Shaping a nanobody against BolA

The nanobody covers a patch of the DNA-binding transcriptional regulator BolA where a helix leads through a short loop into a beta strand, with a tryptophan from another helix nearby. All structures and binding outcomes here are computed predictions rather than measurements.

Target sequence: MTVEQTIESRLVEGFSPLFLQVENESHMHSVPPNSETHFKVTLVSDGFEGVRKVARHQKVYAALAAELEGPVHALALHTYTPEEWQQRQESAPDSPDCLGGSKRESQS

Starting nanobody: QLQLVESGGGLVQAGGSMRLSCAASGTIINYAMGWHRQAPGKQRELVAKIFSTHTTYDDSVKGRFTISRDNTKNTVYLQMNSLKVEDTAVYYCAAGRSYFGGWDYWGQGTQVTVSS

Predicted structure:
């Protein structure tokens, strides 16, 4: 079982998500080939309702404690309630992808 | 890249039961999985979907159908009880990244025929 698959399994068990994406970003860093050390996680869960962002991230870190003590060096977290995710989908897909919604700087 | 193969369809009498299976070629734990059906002359419709512990059912099948999954076998099930003639359709398994979004992968379907 890969580290990525282990992360997926722990987050599904711990948060009962409506969306989960775990991306291995290790190749963007100076690490050996096939490393599993840097991950980006997007996680949508009812368990985040009424929970501030810092506390959400603490819950995720707690669920992944073994991986963070072992192979995982960095974890970028994007956590949402279902309501936040729906609101983001209604505005964000038009914003970041193509037309006026890019979050990148427009100076260039 | 994810391949889905349905099985378990066939002929059943009204009031009977049948279980459909959908075997995936890879890990499905981070996918929303769904069963759809298409009756002759009708559009394909969602029957049930599941992601983790979340399930949604079409009103016409609530209380009669149950979707479940076995992530260790990469398999999704549809238990169909109290079958009616109007349940006759080709049943398709589908997978998508989001519980709220569209479906990226489809099986070829399995025929369910409910006779009176």
């Amino acid at each position: 079982m890969t580290v990525e698959q282990t992360i997926e399994s722990r987050l599904v068990e711990g948060f009962s998500p409506l969306f989960l994406q775990v991306e291995n970003e290790s190749h963007m860093h100076s690490v050996p080939p096939n490393s599993e050390t840097h991950f980006k996680v997007t996680l949508v869960s009812d368990g985040f309702e009424g929970v501030r962002k810092v506390a959400r991230h603490q819950k995720v870190y707690a669920a992944l404690a073994a991986e963070l003590e072992g192979p995982v060096h960095a974890l970028a977290l994007h956590t949402y309630t279902p309501e936040e995710w729906q609101q983001r989908q209604e505005s964000a897909p038009d914003s970041p992808d193509c037309l006026g919604g890019s979050k990148r700087e427009s100076q260039s | 890249q994810l391949q889905l193969v349905e099985s378990g369809g066939g002929l059943v009498q009204a009031g009977g039961s049948m279980r459909l299976s959908c075997a995936a070629s890879g890990t499905i734990i981070n996918y929303a999985m769904g069963w759809h059906r298409q009756a002759p002359g009708k559009q394909r419709e969602l029957v049930a979907k599941i992601f983790s512990t979340h399930t949604t059912y079409d009103d016409s099948v609530k209380g009669r159908f149950t979707i479940s999954r076995d992530n260790t076998k990469n398999t999704v099930y549809l238990q169909m009880n109290s079958l009616k003639v109007e349940d006759t359709a080709v049943y398709y398994c589908a997978a998508g990244r989001s519980y709220f979004g569209g479906w990226d992968y489809w099986g070829q379907g399995t025929q369910v025929t409910v006779s009176s």

Residues are numbered sequentially along each chain, not by an antibody scheme. Each candidate carries mutations of the working design, the best nanobody so far; the target never changes.

In the binder's CDR2, F51 rests on target P17, L18 and F19, while H54 touches target L18 and hydrogen-bonds to the S16 backbone. Would the F51Y, H54R variant be a stronger or a weaker candidate?

Prediction: Weaker, it seems. No reliable pose emerges. Both mutations add polarity beside nonpolar target residues, which may suit this patch poorly.

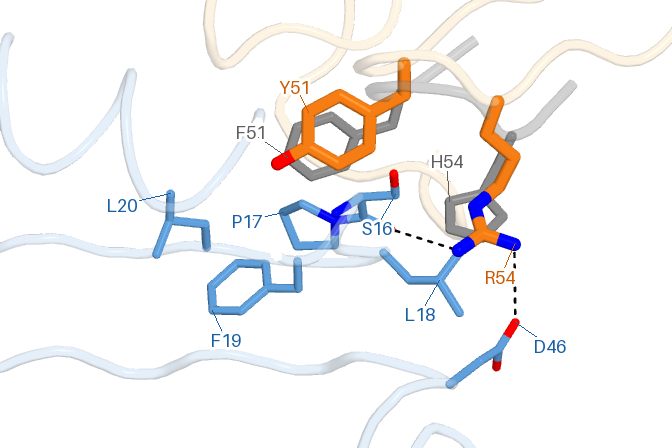
F51Y and H54R near target S16, P17, L18, F19, L20 and D46, with old side chains gray, new ones orange and target residues blue. Here and below, any dashes link polar atoms that lie close in one sampled model; the text goes by what most predictions agree on, which may be fewer bonds.

In CDR1, I29 lies against target S9 and V12, and N30 hydrogen-bonds to target E8. In CDR3, Y99 touches target L18 and pairs with its backbone. Would I29S, N30T and Y99W strengthen the binder's grip?

Prediction: No, they weaken it greatly. The binder's placement becomes uncertain. Serine may cover too little of the helix, or tryptophan may crowd the strand.

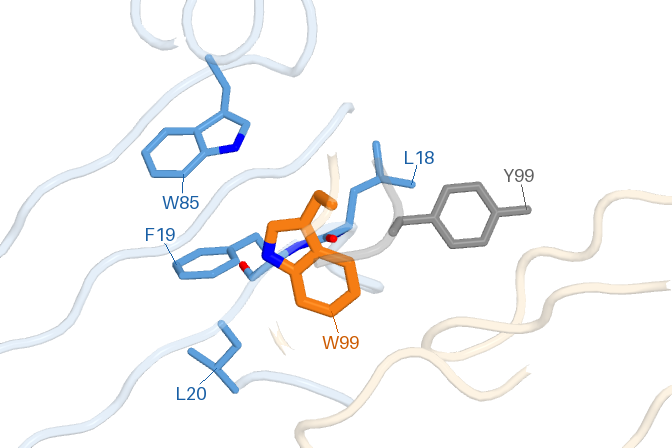
Y99W, overlaid on the earlier pose, near target L18, F19, L20 and W85.

Up, down, or flat: binding after N30T alone, which replaces the asparagine bonded to target E8?

Prediction: Up. T30 loses the hydrogen bond but touches both E8 and L20 on the target, so a compact, less polar side chain may matter more than that bond. N30T enters the working design.

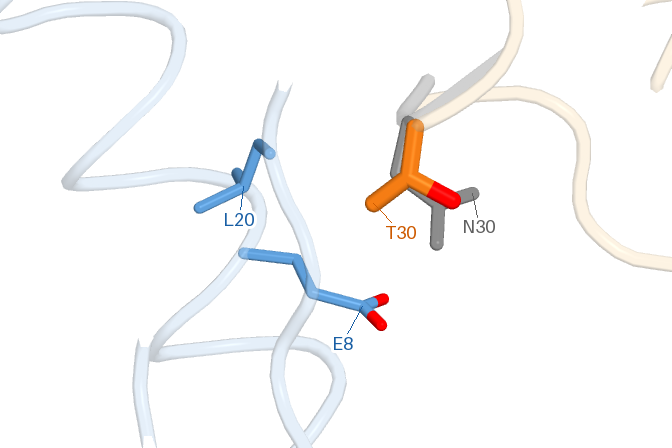
N30T beside target E8 and L20.

Binder T30 now meets target E8 and L20, F51 covers target P17 through F19, and S52 touches target S16. Would T30S, F51V and S52W make a stronger or a weaker candidate?

Prediction: Much weaker, it seems, with no dependable pose. Losing the ring at 51 or forcing a large one against the target loop could each be responsible.

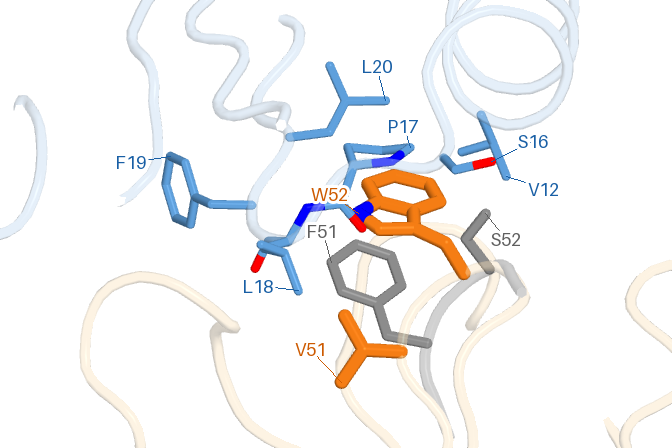
S52W and F51V, overlaid on the earlier pose, near target V12 and S16 through L20.

Binder I29 sits on S9 and V12 of the target helix. Would I29Y tighten the grip?

Prediction: No, it loosens it sharply. The binder shifts, and Y29 touches target E8 and S9 and hydrogen-bonds to the Q5 backbone. The new bond apparently cannot make up for the displacement and the lost hydrophobic contact with V12.

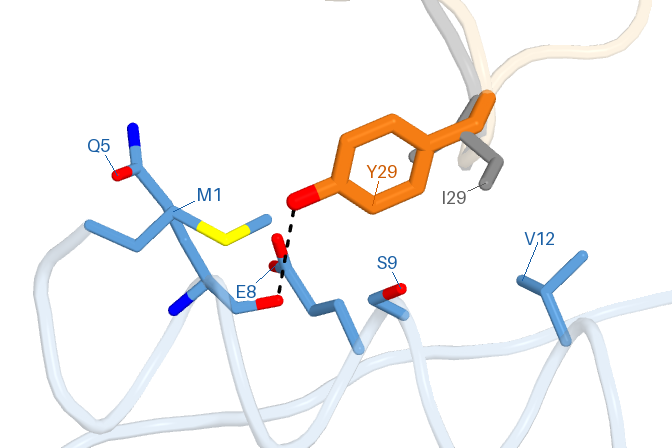
I29Y near target M1, Q5, E8, S9 and V12, with the old binder overlaid on the new pose.

Binder T30 touches target E8 and L20, R97 in CDR3 only grazes target F19 and Q21, and Y99 pairs with target L18. Is binding up, down, or flat after T30A, R97K and Y99F?

Prediction: Far up. In a shifted pose, A30 touches target E8, K97 settles on F19, and F99 keeps the contact and backbone bond with L18. Three slightly smaller side chains may let the binder seat better, though no single mutation can take the credit. All three are carried forward.

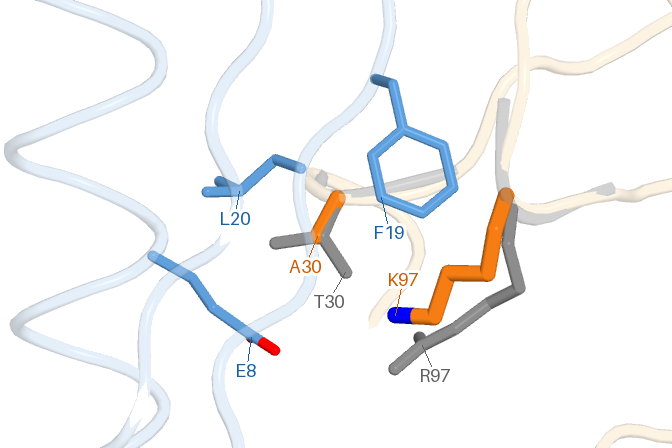
R97K and T30A near target E8, F19 and L20, with the old binder overlaid on the new pose.

Binder A30 meets target E8 and F51 covers target P17 through F19, while Y105 in CDR3 makes no lasting contact. Would the A30H, F51W, Y105L variant be stronger or weaker?

Prediction: Far weaker, it seems. The binder cannot be placed reliably. Larger side chains at 30 and 51 may overfill the space available.

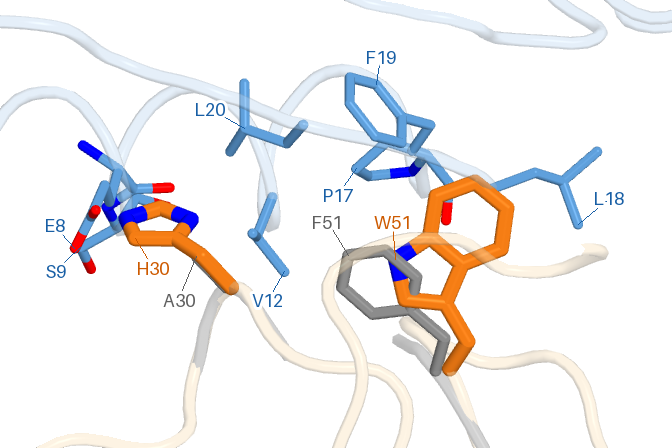
F51W and A30H, overlaid on the earlier pose, near target E8, S9, V12 and P17 through L20.

Binder A30 touches target E8, while F51 and F99 both lean on target L18. Would A30S, F51R and F99L strengthen the grip?

Prediction: No, they weaken it severely, leaving no clear pose. Two aromatic rings leave a hydrophobic patch and a charge arrives, a plausible cause.

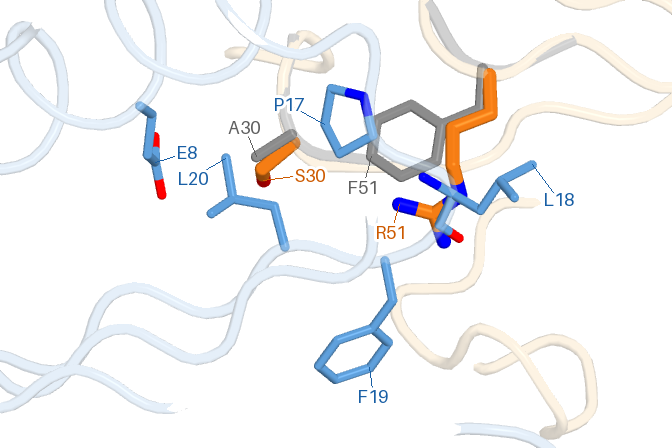
F51R and A30S, overlaid on the earlier pose, near target E8 and P17 through L20.

Binder F51 lies over target P17 through F19, whereas D104 and Y105 in CDR3 have no regular target partner. Up, down, or flat: binding after F51G, D104I and Y105R?

Prediction: Far down, and the pose is unresolved. Glycine removes the ring and may loosen CDR2, although the other mutations could also disturb CDR3.

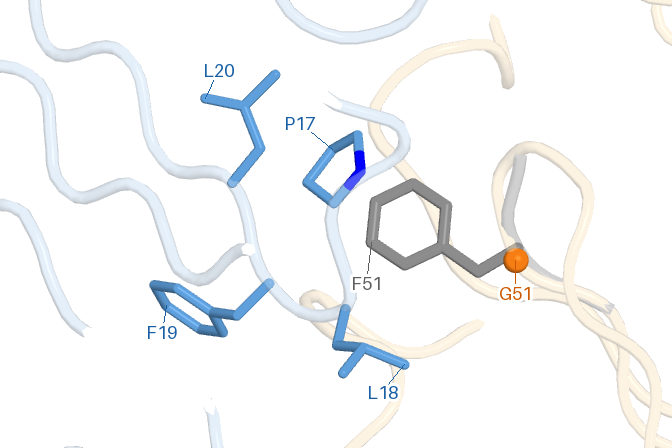
F51G, overlaid on the earlier pose, near target P17, L18, F19 and L20.

Neither T55 nor T56 in CDR2 touches the target consistently. Would T55I with T56D make a stronger or a weaker candidate?

Prediction: Stronger, it seems. The new residues make no steady contact either. Elsewhere, binder K97 gains a backbone-to-backbone hydrogen bond with target L20 and contact with Q21, while binder F100 leaves target P82. The effect may be indirect, and the contacts do not show how it arises. Both mutations join the working design.

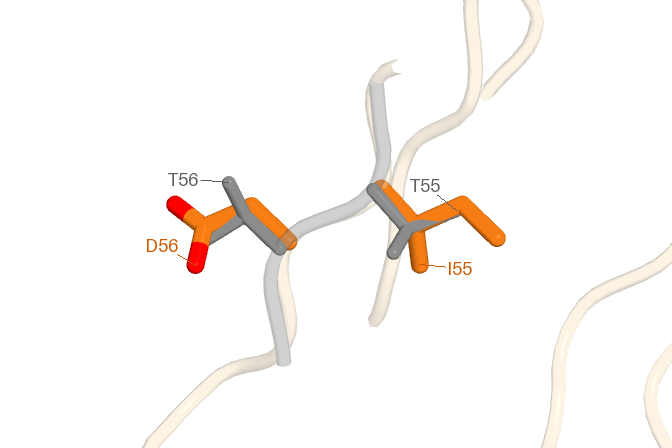
T55I and T56D, with no target residue close enough to draw.

Binder F99 rests against target L18 and pairs with its backbone. Would F99I strengthen the binder's hold?

Prediction: No, it weakens it greatly. I99 keeps both interactions, but binder K97 loses contact with target F19 and Q21 while forming a salt bridge with E8. The flat ring may position CDR3 along the strand in a way that branched isoleucine cannot.

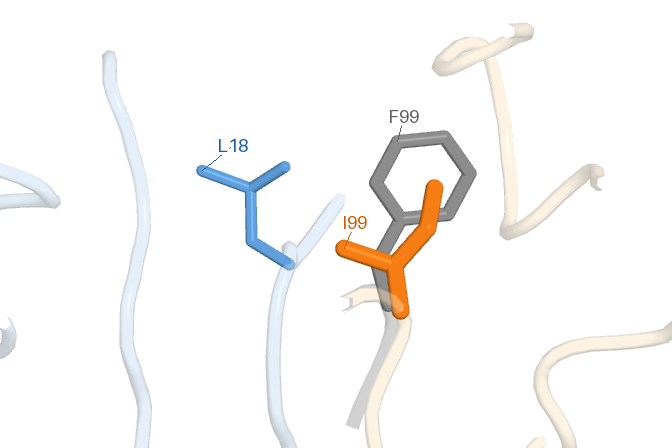
F99I beside target L18.

Binder S52 touches target S16, and binder S98 touches target F19. Is binding up, down, or flat after S52T and S98R?

Prediction: Steeply down, without a trustworthy pose. Both serines may occupy spaces too tight for larger residues, but their effects cannot be separated.

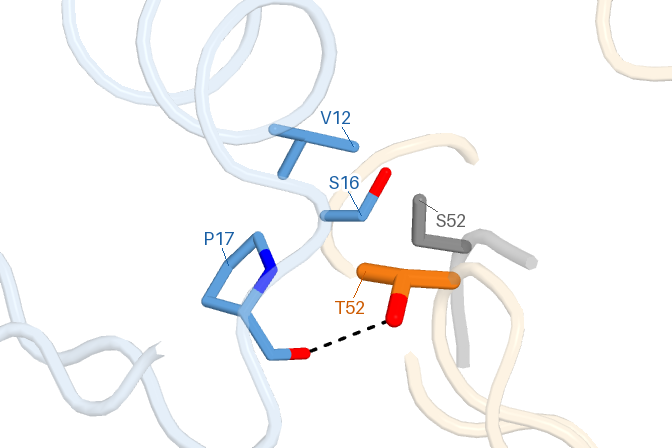
S52T near target V12, S16 and P17.

Binder F51 covers target P17 through F19, and H54 bonds to the target's S16 backbone. Would the F51Y, H54Y variant be stronger or weaker?

Prediction: Much weaker, it seems. No convincing pose is found. A hydroxyl at 51 may be awkward to bury, and tyrosine at 54 probably cannot reproduce histidine's bonding geometry.

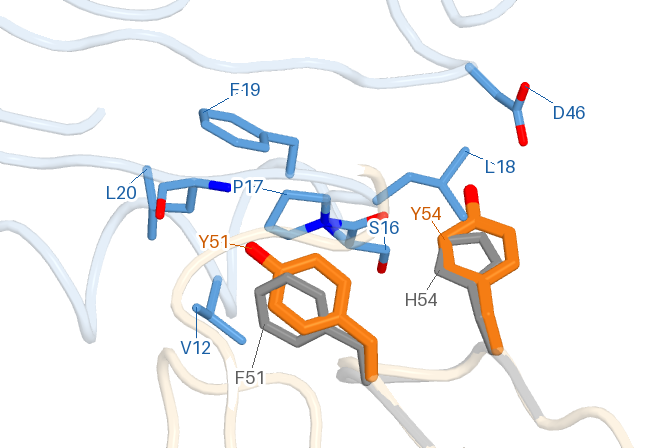
F51Y and H54Y, overlaid on the earlier pose, near target V12, S16 through L20 and D46.

Binder I29 meets target S9 and V12, H54 meets target S16 and L18, and S98 meets target F19. Would I29N, H54F and S98L improve the grip?

Prediction: No, it becomes far weaker, and the placement is uncertain. Possible causes include a polar group beside V12, a ring unable to hydrogen-bond to S16, and crowding at F19.

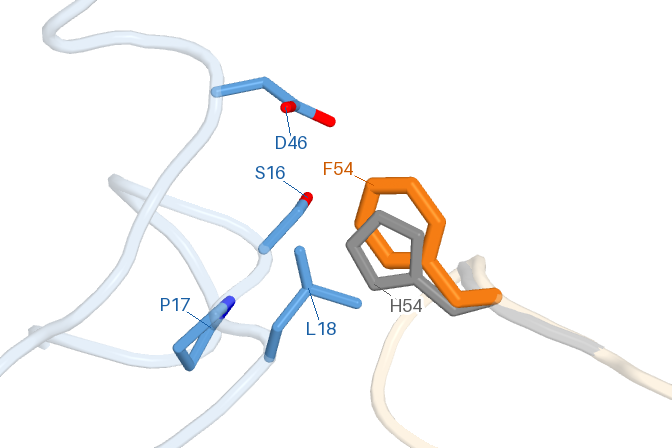
H54F, overlaid on the earlier pose, near target S16, P17, L18 and D46.

Binder S52 touches target S16, F99 pairs with target L18, and F100 rests on target L18 and W85. Up, down, or flat: binding after S52T, F99I and F100M?

Prediction: Far down, with no settled pose. F99I was very costly alone and may suffice to explain this, so little can be inferred about the other two.

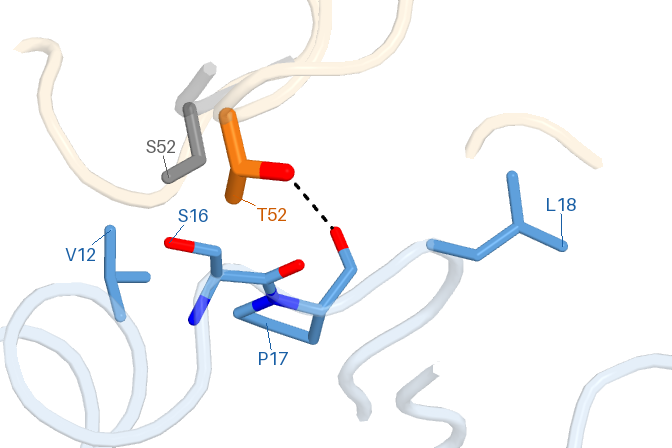
S52T near target V12, S16, P17 and L18.

Binder T53 brushes target S16, K97 runs along target F19 through Q21, and F100 touches target L18 and W85. Would T53R, K97R and F100Y make a stronger or a weaker candidate?

Prediction: Neither; it seems about equivalent. R53 touches target S16 and forms a salt bridge with D46. R97 keeps the target F19 contact and L20 bond, loses Q21 and forms a salt bridge with E8. Y100 retains both partners. The cost of stripping water from the charges may offset the bridges. The working design is unchanged.

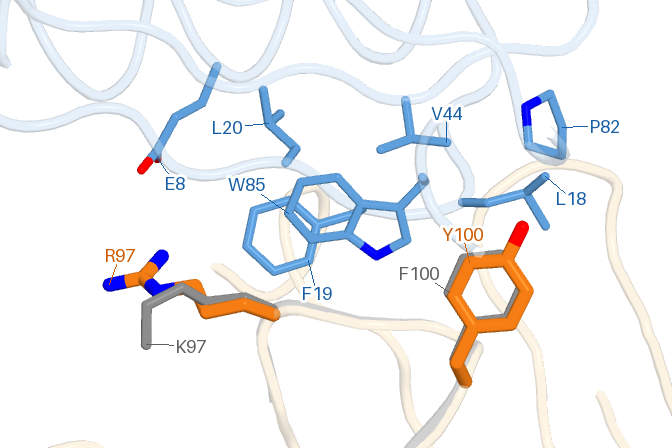
K97R and F100Y near target E8, L18, F19, L20, V44, P82 and W85.

The best design overall carries N30A, T55I, T56D, R97K and Y99F. It is predicted to bind far better than the starting nanobody, with a confidently modelled interface.

Final nanobody: QLQLVESGGGLVQAGGSMRLSCAASGTIIAYAMGWHRQAPGKQRELVAKIFSTHIDYDDSVKGRFTISRDNTKNTVYLQMNSLKVEDTAVYYCAAGKSFFGGWDYWGQGTQVTVSS

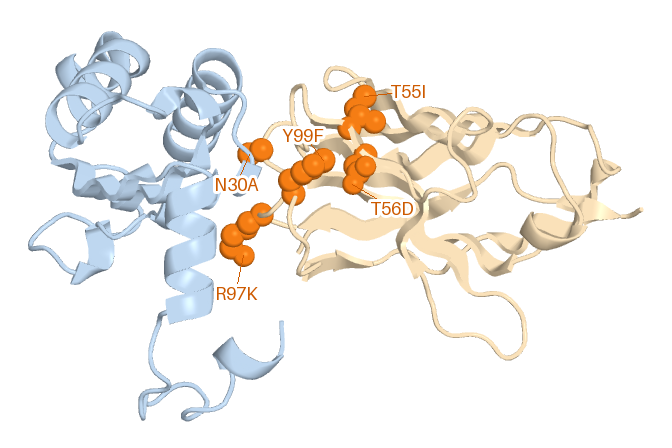
The final complex, with the target pale blue, the binder pale orange and side chains that differ from the start as orange spheres.

The predictions favor a binder that pairs with BolA's strand and covers its hydrophobic side chains. Binder K97 and F99 make backbone bonds to target L20 and L18, while binder F51, F99 and F100 gather aromatic rings around L18. Phenylalanine is strongly preferred to isoleucine at 99, and tyrosine appears tolerable at 100. Against the target helix, the predictions favor aliphatic I29 and a small residue at 30, such as alanine or threonine. Away from the interface, binder I55 and D56 are favored as a pair.

They also favor keeping binder F51, the hydrogen-bonding H54, and the small S52 and S98, although these were only ever changed alongside other positions. The changes to avoid appear to be extra bulk at these close contacts, tyrosine at 29, and loss of the rings over the strand. Added hydrogen bonds or salt bridges do not by themselves ensure better predicted binding.